# A minibinder against a Calditrichota 8-oxo-dGTP diphosphatase

The surface we are looking at belongs to an 8-oxo-dGTP diphosphatase from Calditrichota. It runs from the edge of a beta sheet to a helix near the end of the chain, with greasy side chains in the middle and charged ones around the rim. A 76-residue minibinder covered it, mainly with its second helix.

Here is the target: MKGVTKPPVPVVAAILFNEKRQILITQRLQNSHLGGLWEFPGGRVENGETAELALRRELKEELDLDIRTGKLFWQATFEYDIKTVDISFYFCSLQEKDPFIKPIGVQAYRWIEIEELTQFDFPPADREAIQRLRKDLAGLENLQG

And here is the starting binder: MSLEEEVDKSYAELMASPNGTPKDRLFVLYIMAKADVGTVTLEEAEKEIREYKFKSEEGRQQALEIIKLVFKAKAQ

Predicted structure:
């Protein structure tokens, strides 16, 4: 119903590379909302934060990881039942070459190849971001236009 | 046009280009991310691009152009 929708929740997520060109994914705590699903690390943008500050804070809180935020890759609005999410995916880089990662607020983390992303269960927004990233990497040869 | 806009256009051109494979595009994306963070110098990035086995020399030249723009934009 249009008149009962909650305001959109602003969320940011990191597409973060390591030295092996792998991407970091994290697993939600088993007893949390969407527990057991994998996701790009990130979280809600707090009042007064920029996207860059929110990503820096979230990755520090969840993983004790220092990052730098680069270019926006993609953003979209997703409607779930009575909740709407405005999510933005940024390319990010590690501040340190081989950081020690602490899974503080997540169940687990993995560095994976982009080709392996389809082997994990992701929420709808992350699945869409993955599809778009894989399409971009495939380039014009898939369009045959 | 700002340097950031030039970088955005060059990225879009790379991703639309028939001159590379998905692995080539991933490599360039990765090098751009490292440059953005500042964990690689221009000279080091160019060395990595020169050593990477691109499908075509045109793809390598596109990568070299993009990385130079990224570093020029950071200097601003």
């Amino acid at each position: 119903m249009k008149g009962v929708t909650k305001p959109p929740v602003p969320v940011v997520a990191a597409i973060l590379f390591n030295e092996k060109r792998q991407i970091l994914i994290t697993q939600r705590l088993q007893n949390s909302h969407l527990g057991g699903l994998w996701e790009f690390p990130g979280g809600r943008v707090e009042n007064g934060e920029t996207a860059e500050l929110a990503l820096r804070r979230e990755l520090k809180e969840e993983l004790d990881l220092d990052i730098r935020t680069g270019k926006l890759f993609w953003q979209a609005t997703f409607e779930y039942d009575i909740k709407t999410v405005d999510i933005s995916f940024y390319f990010c880089s590690l501040q340190e070459k081989d950081p020690f990662i602490k899974p503080i607020g997540v169940q687990a983390y993995r560095w994976i190849e982009i080709e392996e992303l389809t082997q994990f269960d992701f929420p709808p927004a992350d699945r869409e971001a993955i599809q778009r990233l894989r399409k971009d990497l495939a380039g014009l040869e898939n369009l045959q236009g | 046009m700002s340097l950031e806009e030039e970088v955005d256009k060059s990225y879009a051109e790379l991703m639309a280009s028939p001159n590379g494979t998905p692995k080539d595009r991933l490599f360039v994306l990765y090098i751009m991310a490292k440059a953005d963070v500042g964990t690689v110098t221009l000279e080091e990035a160019e060395k990595e691009i020169r050593e990477y086995k691109f499908k075509s020399e045109e793809g390598r030249q596109q990568a070299l152009e993009i990385i130079k723009l990224v570093f020029k934009a950071k200097a601003q």

Nothing here was measured: every structure and every statement about binding came from computation. A script chose the edits, always in the binder, and each candidate was built from the current lead and compared with it.

## The face of the second helix

We began with p.Arg25Met/p.Ala33Trp. Arg25 lay against the target's Leu137 and hydrogen-bonded to the backbone of Leu137 and Ala138, while Ala33 touched the target's Phe17. The calculation strongly disfavored this candidate, and no reliable complex emerged. Methionine cannot donate those hydrogen bonds, and tryptophan may have been too large, but either edit could have been responsible.

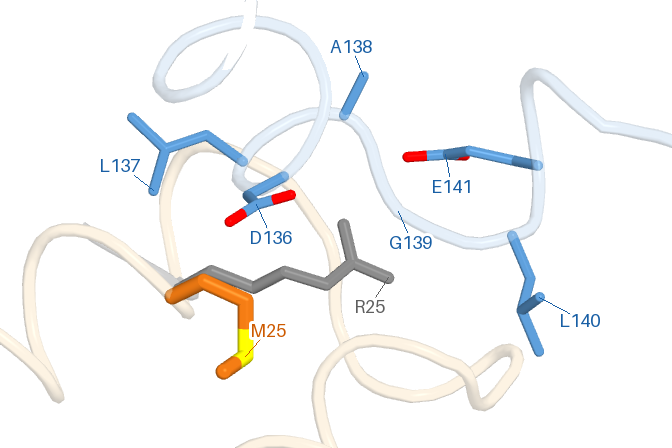
The p.Arg25Met edit, overlaid on the earlier pose near target residues Asp136 to Glu141, with the old side chain gray, the new one orange and the target's residues blue. The close-ups each come from a single predicted structure, whose polar contacts are dashed; the description keeps to bonds found in a majority of the models.

Next came p.Val37Trp, at the end of the helix, where valine rested on the target's Arg68. This was predicted to impair binding severely. The binder could no longer be placed with confidence, perhaps because that corner had no room for an indole ring.

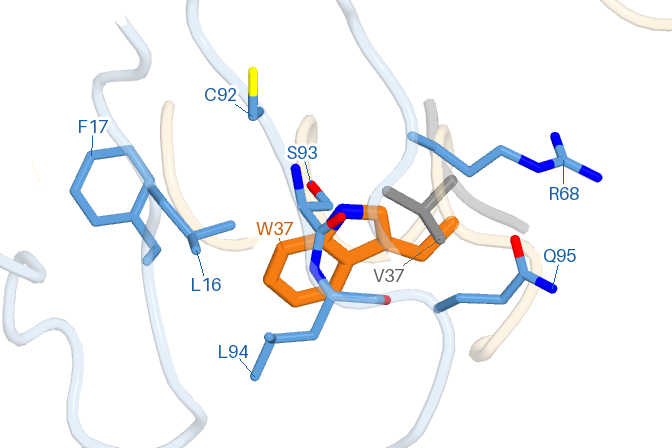
The p.Val37Trp edit, overlaid on the earlier pose near the target's Phe17, Arg68 and Ser93.

Now consider p.Tyr30Trp/p.Asp36Phe. Tyr30 sat among the target's Phe17, Glu19 and Arg21, hydrogen-bonding to Glu19, and Asp36 touched the target's Gly70. The calculation strongly favored the pair, which became the current lead. Trp30 kept the same neighbors but hydrogen-bonded to the backbone of the target's Asn18. Phe36 leaned on the target's Lys71, and the binder's Lys34 gained a salt bridge to Glu19. A broader ring at 30 or the loss of charge at 36 could have helped; neither was tested alone.

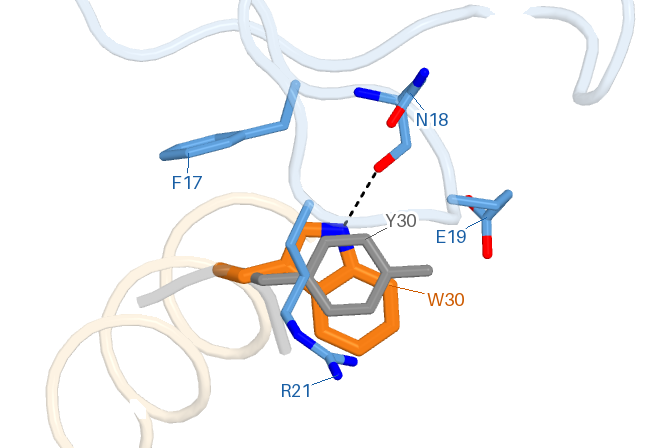
The p.Tyr30Trp edit with the target's Phe17, Asn18, Glu19 and Arg21.

In p.Arg25Glu, the arginine was changed by itself. It still held the backbone of the target's Leu137 and Ala138, and now also touched Gly139. Predicted binding was greatly impaired, with no trustworthy arrangement of the chains. Backbone carbonyls at a helix end welcome a positive hydrogen-bond donor, and neither glutamate nor the earlier methionine could presumably fill that role.

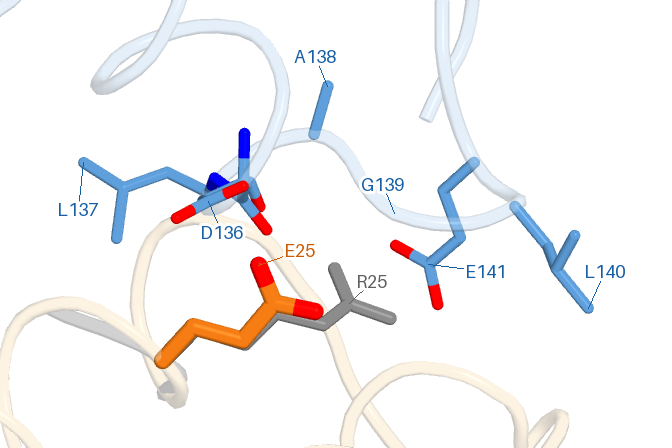
The p.Arg25Glu edit, overlaid on the earlier pose near the target's Leu137, Ala138 and Gly139.

With p.Leu26Val, we shortened a side chain nestled among the target's Phe17, Arg21, Ile114 and Leu137. Predicted binding was essentially unchanged, so the current lead stayed. Valine reached only Ile114 and Leu137, while the binder's Tyr11 gained a hydrogen bond to the target's Asp136, which may have offset the loss.

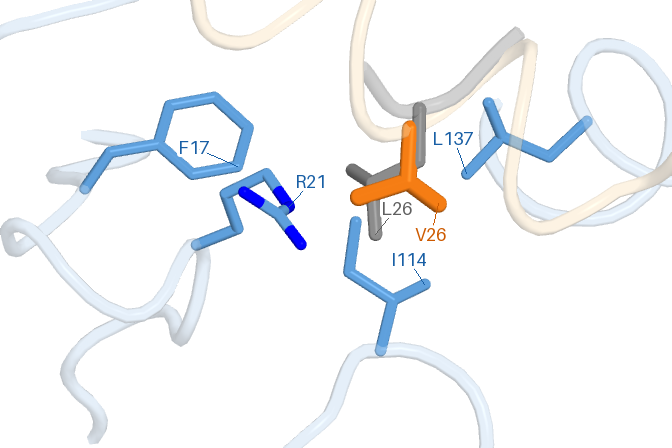
The p.Leu26Val edit with the target's Phe17, Arg21, Ile114 and Leu137.

## The first helix and the loop region

Over on the first helix, p.Asp8Gly replaced an aspartate that formed a salt bridge with the target's Lys71. It was heavily disfavored by the calculation, which found no dependable binding mode. Losing the charge pair was a likely cause, although glycine could also have loosened the helix.

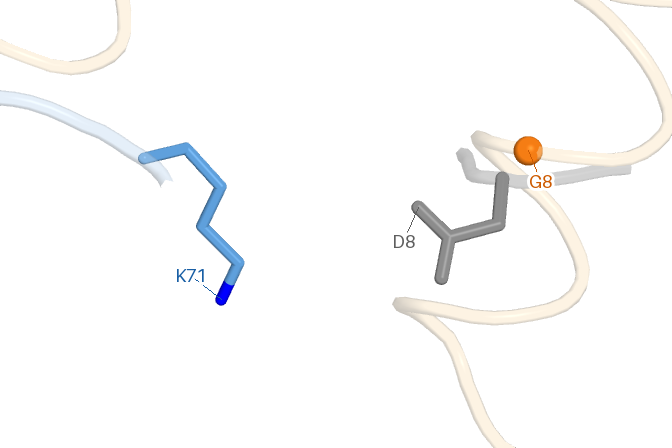
The p.Asp8Gly edit with the target's Lys71.

Then came p.Val37Gly. In the current lead, Val37 touched the target's Arg68 and Thr69, and its backbone hydrogen-bonded to Arg68. This edit was predicted to improve binding and was carried forward. The backbone bond survived, the binder's Phe36 reached the target's Gly70, and the binder's Thr39 settled against the target's Arg68 and hydrogen-bonded to Ser93. Removing the side chain probably let this turn sit closer, which would also fit the tryptophan result.

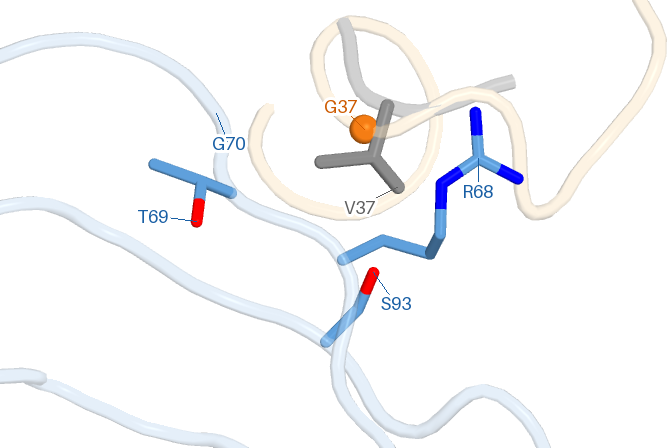
The p.Val37Gly edit with the target's Arg68, Thr69, Gly70 and Ser93.

The candidate p.Thr21Ser/p.Tyr52His altered two loop residues: Thr21 had no lasting contact, and Tyr52 just grazed the target's Arg21. The calculation was indifferent, and neither edit was kept. Ser21 stayed clear and His52 grazed the same arginine, so little had changed at the interface.

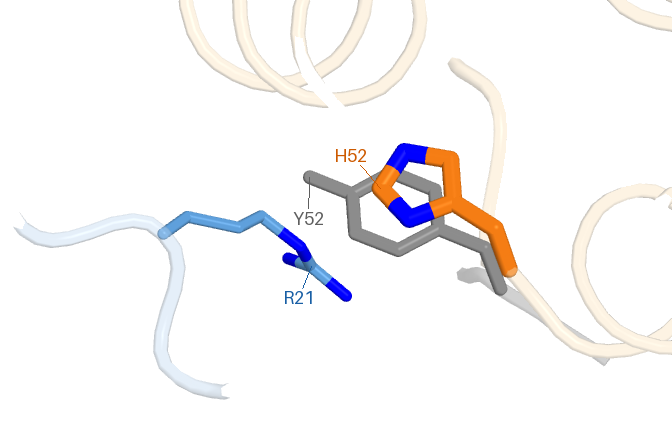
The p.Tyr52His edit with the target's Arg21.

What about p.Leu29Thr/p.Thr39Glu? Leu29 lay on the target's Phe91 and Leu137, and Thr39 had its contacts with the target's Arg68 and Ser93. The pair was predicted to impair binding and was dropped. Thr29 touched Phe17 and Phe91 but lost Leu137, which the binder's Met15 picked up. Glu39 kept the Ser93 bond but left Arg68 and sat near the target's Glu19. Poorer hydrophobic fit, charge repulsion or both may have been the cost.

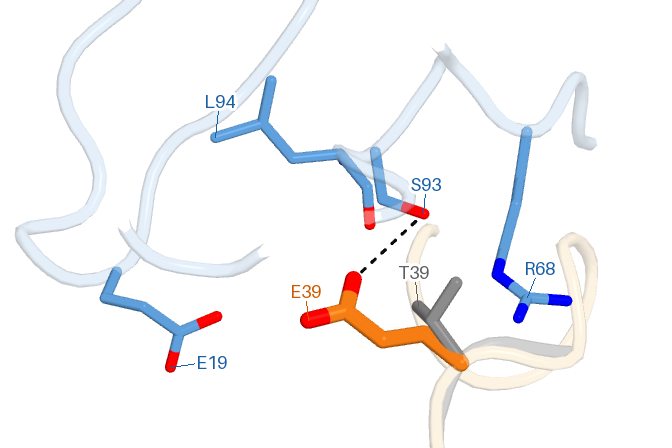
The p.Thr39Glu edit with the target's Glu19, Arg68, Ser93 and Leu94.

In p.Thr21Ser/p.Lys53Pro, neither original loop residue had a persistent partner on the target. Predicted binding held level, and the current lead remained. Ser21 brushed the target's Leu137 and Pro53 stayed away, apparently too little to matter.

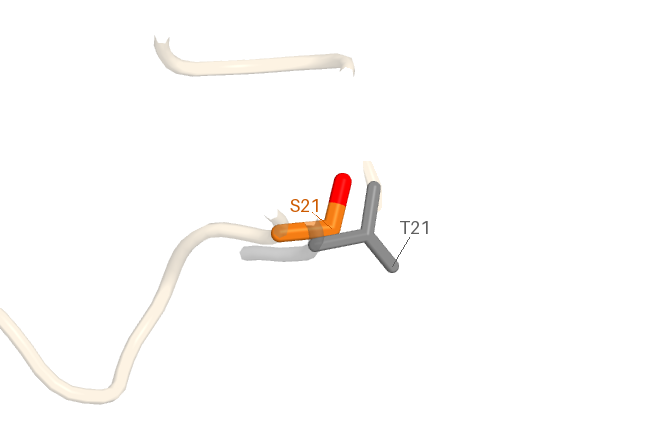
The p.Thr21Ser edit, with no target residue near enough to draw.

We moved on to p.Glu4Ser/p.Gly38Glu. Glu4 made no regular contact, and Gly38 only skimmed the target's Arg68. This candidate was neither favored nor disfavored, and was set aside. Ser4 lightly met the target's Lys71 and Glu38 still skimmed Arg68, suggesting that both positions were peripheral.

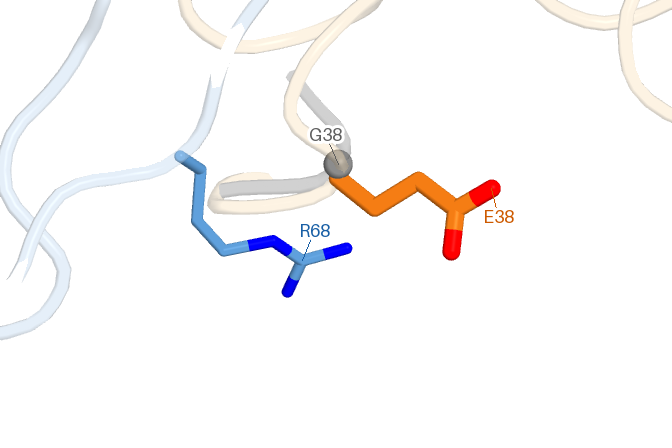
The p.Gly38Glu edit with the target's Arg68.

## The hydrophobic center and its rim

The pair p.Glu4Gln/p.Leu26Trp combined the unengaged Glu4 with Leu26, which touched the target's Phe17, Arg21, Ile114 and Leu137. The calculation rated it about equal to the current lead, which stood. Gln4 stayed free. Trp26 spread across the target's Phe17, Ile23, Ile114, Leu133 and Leu137, and hydrogen-bonded to the backbone of Arg21. Those added contacts brought no predicted gain; together with the valine, this suggested a site tolerant of different hydrophobic sizes.

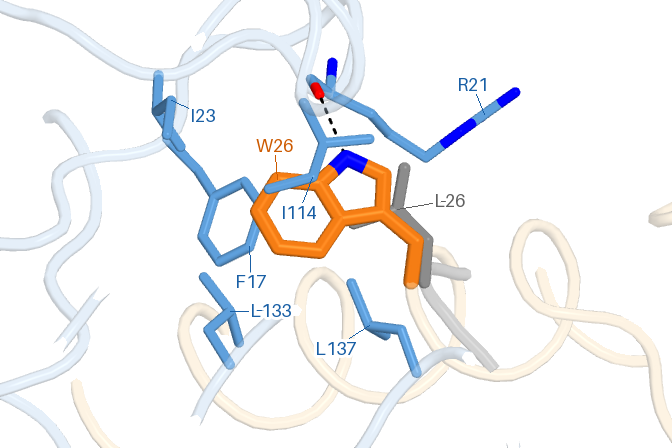
The p.Leu26Trp edit with the target's Phe17, Arg21, Ile23, Ile114, Leu133 and Leu137.

On its own, p.Thr21Ser trimmed a loop residue that stood apart from the target. It left predicted binding much the same and was not retained. The serine likewise found no stable partner.

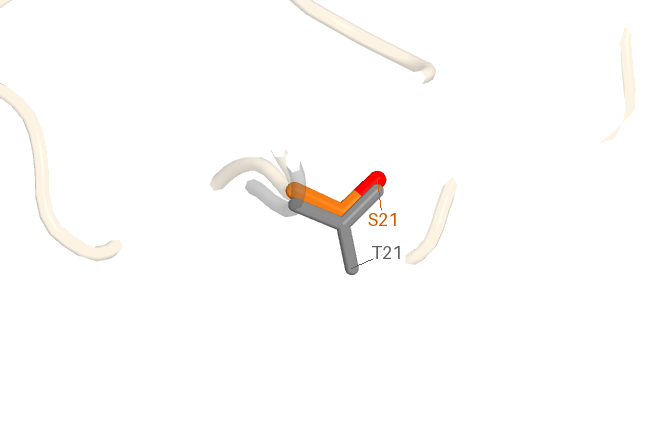
The p.Thr21Ser edit, with no target residue in drawing range.

For p.Glu6Gln/p.Gly38Glu, the starting points were Glu6, off the interface, and Gly38, in glancing contact with the target's Arg68. The calculation showed no real preference, so the current lead continued. Gln6 remained unengaged, but this time Glu38 formed a salt bridge with Arg68. An exposed charge pair may gain little over contact with water.

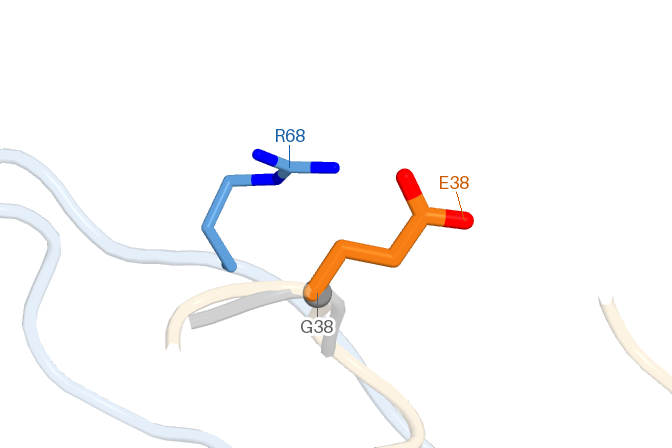
The p.Gly38Glu edit beside the target's Arg68.

Next, p.Lys23Ser/p.Phe36Gln changed Lys23, which had no consistent contact, and Phe36, which rested on the target's Gly70 and Lys71. Predicted binding hardly moved, and the edits were left behind. Ser23 made no contact either, while Gln36 kept both neighbors and hydrogen-bonded to the Lys71 backbone. Position 36 evidently did not require an aromatic ring.

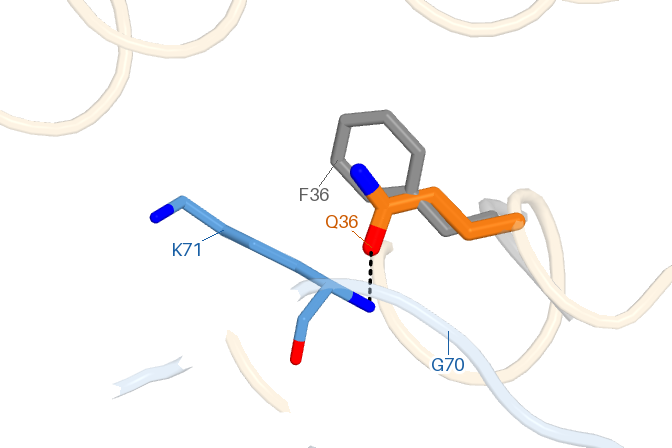
The p.Phe36Gln edit with the target's Gly70 and Lys71.

The single edit p.Glu4Ser revisited a glutamate with no settled target contact. It was neutral in the calculation and was not adopted. Ser4 again brushed the target's Lys71, probably too lightly to count.

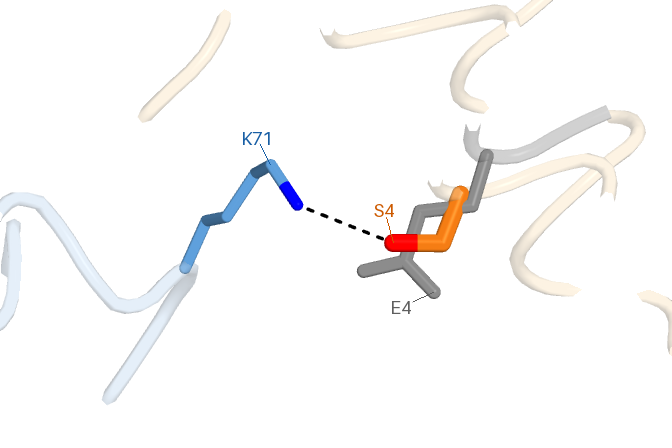
The p.Glu4Ser edit with the target's Lys71.

In p.Met15His/p.Phe27Gln, we replaced Met15, which lay against the target's Asp136, and Phe27, which lay against the target's Arg21. The calculation disfavored this candidate, leaving the current lead in place. His15 lost touch with the target, and Gln27 hydrogen-bonded to Arg21. That bond may have been a poor exchange for nonpolar contact, though the two edits were not separated.

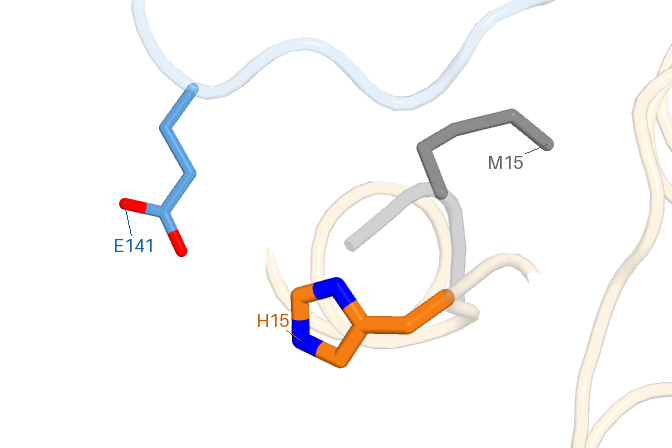
The p.Met15His edit near the target's Glu141, with the old binder overlaid on the new pose.

Take p.Leu29Phe/p.Phe36Tyr, where Leu29 sat on the target's Phe91 and Leu137, and Phe36 on the target's Gly70 and Lys71. It was predicted to impair binding and was not kept. Tyr36 held the same contacts, and Phe29 added the target's Leu133 and Asp136, but the binder's Arg25 lost its hydrogen bond to the target's Ala138 backbone. The larger ring at 29 may have displaced that arginine, although a contribution from the tyrosine could not be excluded.

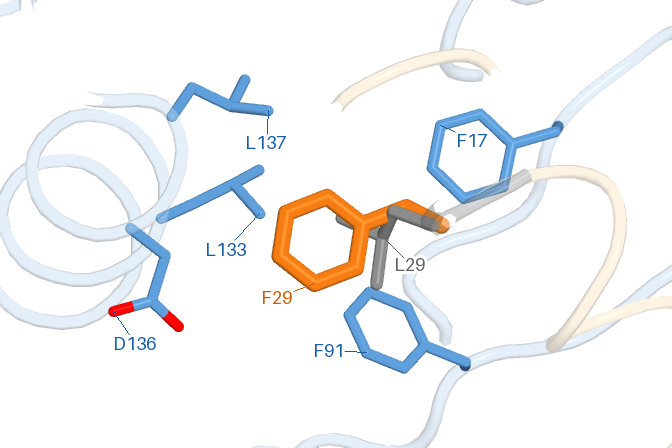
The p.Leu29Phe edit with the target's Phe17, Phe91, Leu133, Asp136 and Leu137.

## The interface as a whole

The best design overall carried p.Tyr30Trp/p.Asp36Phe/p.Val37Gly. It was strongly favored over the starting binder by the calculation, and its interface was predicted with confidence.

Here is its sequence: MSLEEEVDKSYAELMASPNGTPKDRLFVLWIMAKAFGGTVTLEEAEKEIREYKFKSEEGRQQALEIIKLVFKAKAQ

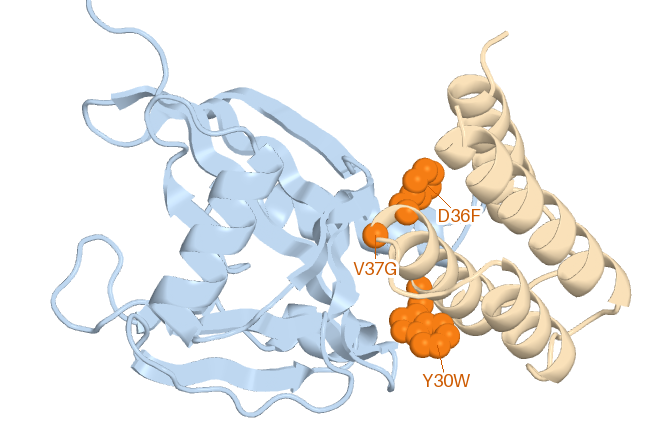
The whole final complex, with the target pale blue, the binder pale orange and side chains that differ from the start as orange spheres.

So what does this target want? The predictions favored two charged anchors on the binder: Arg25 against the target's Leu137 and Ala138 backbone, and Asp8 paired with the target's Lys71. Between them, they favored a hydrophobic face over the target's Phe17, Phe91, Ile114 and Leu137, with leucine at 29 and some freedom of size at 26. Trp30 with an uncharged residue at 36 was a preferred combination, accompanied by Lys34 pairing with the target's Glu19. Glycine suited position 37, apparently letting Thr39 reach the target's Arg68 and Ser93.

The clearest things to avoid, on these predictions, were losing either anchor and adding bulk at 37. Paired edits also cautioned against enlarging Ala33, resizing Leu29, placing an acid at 39, or making Met15 and Phe27 polar. Edits at the fringe made little predicted difference, and extra contacts alone did not ensure a more favored design.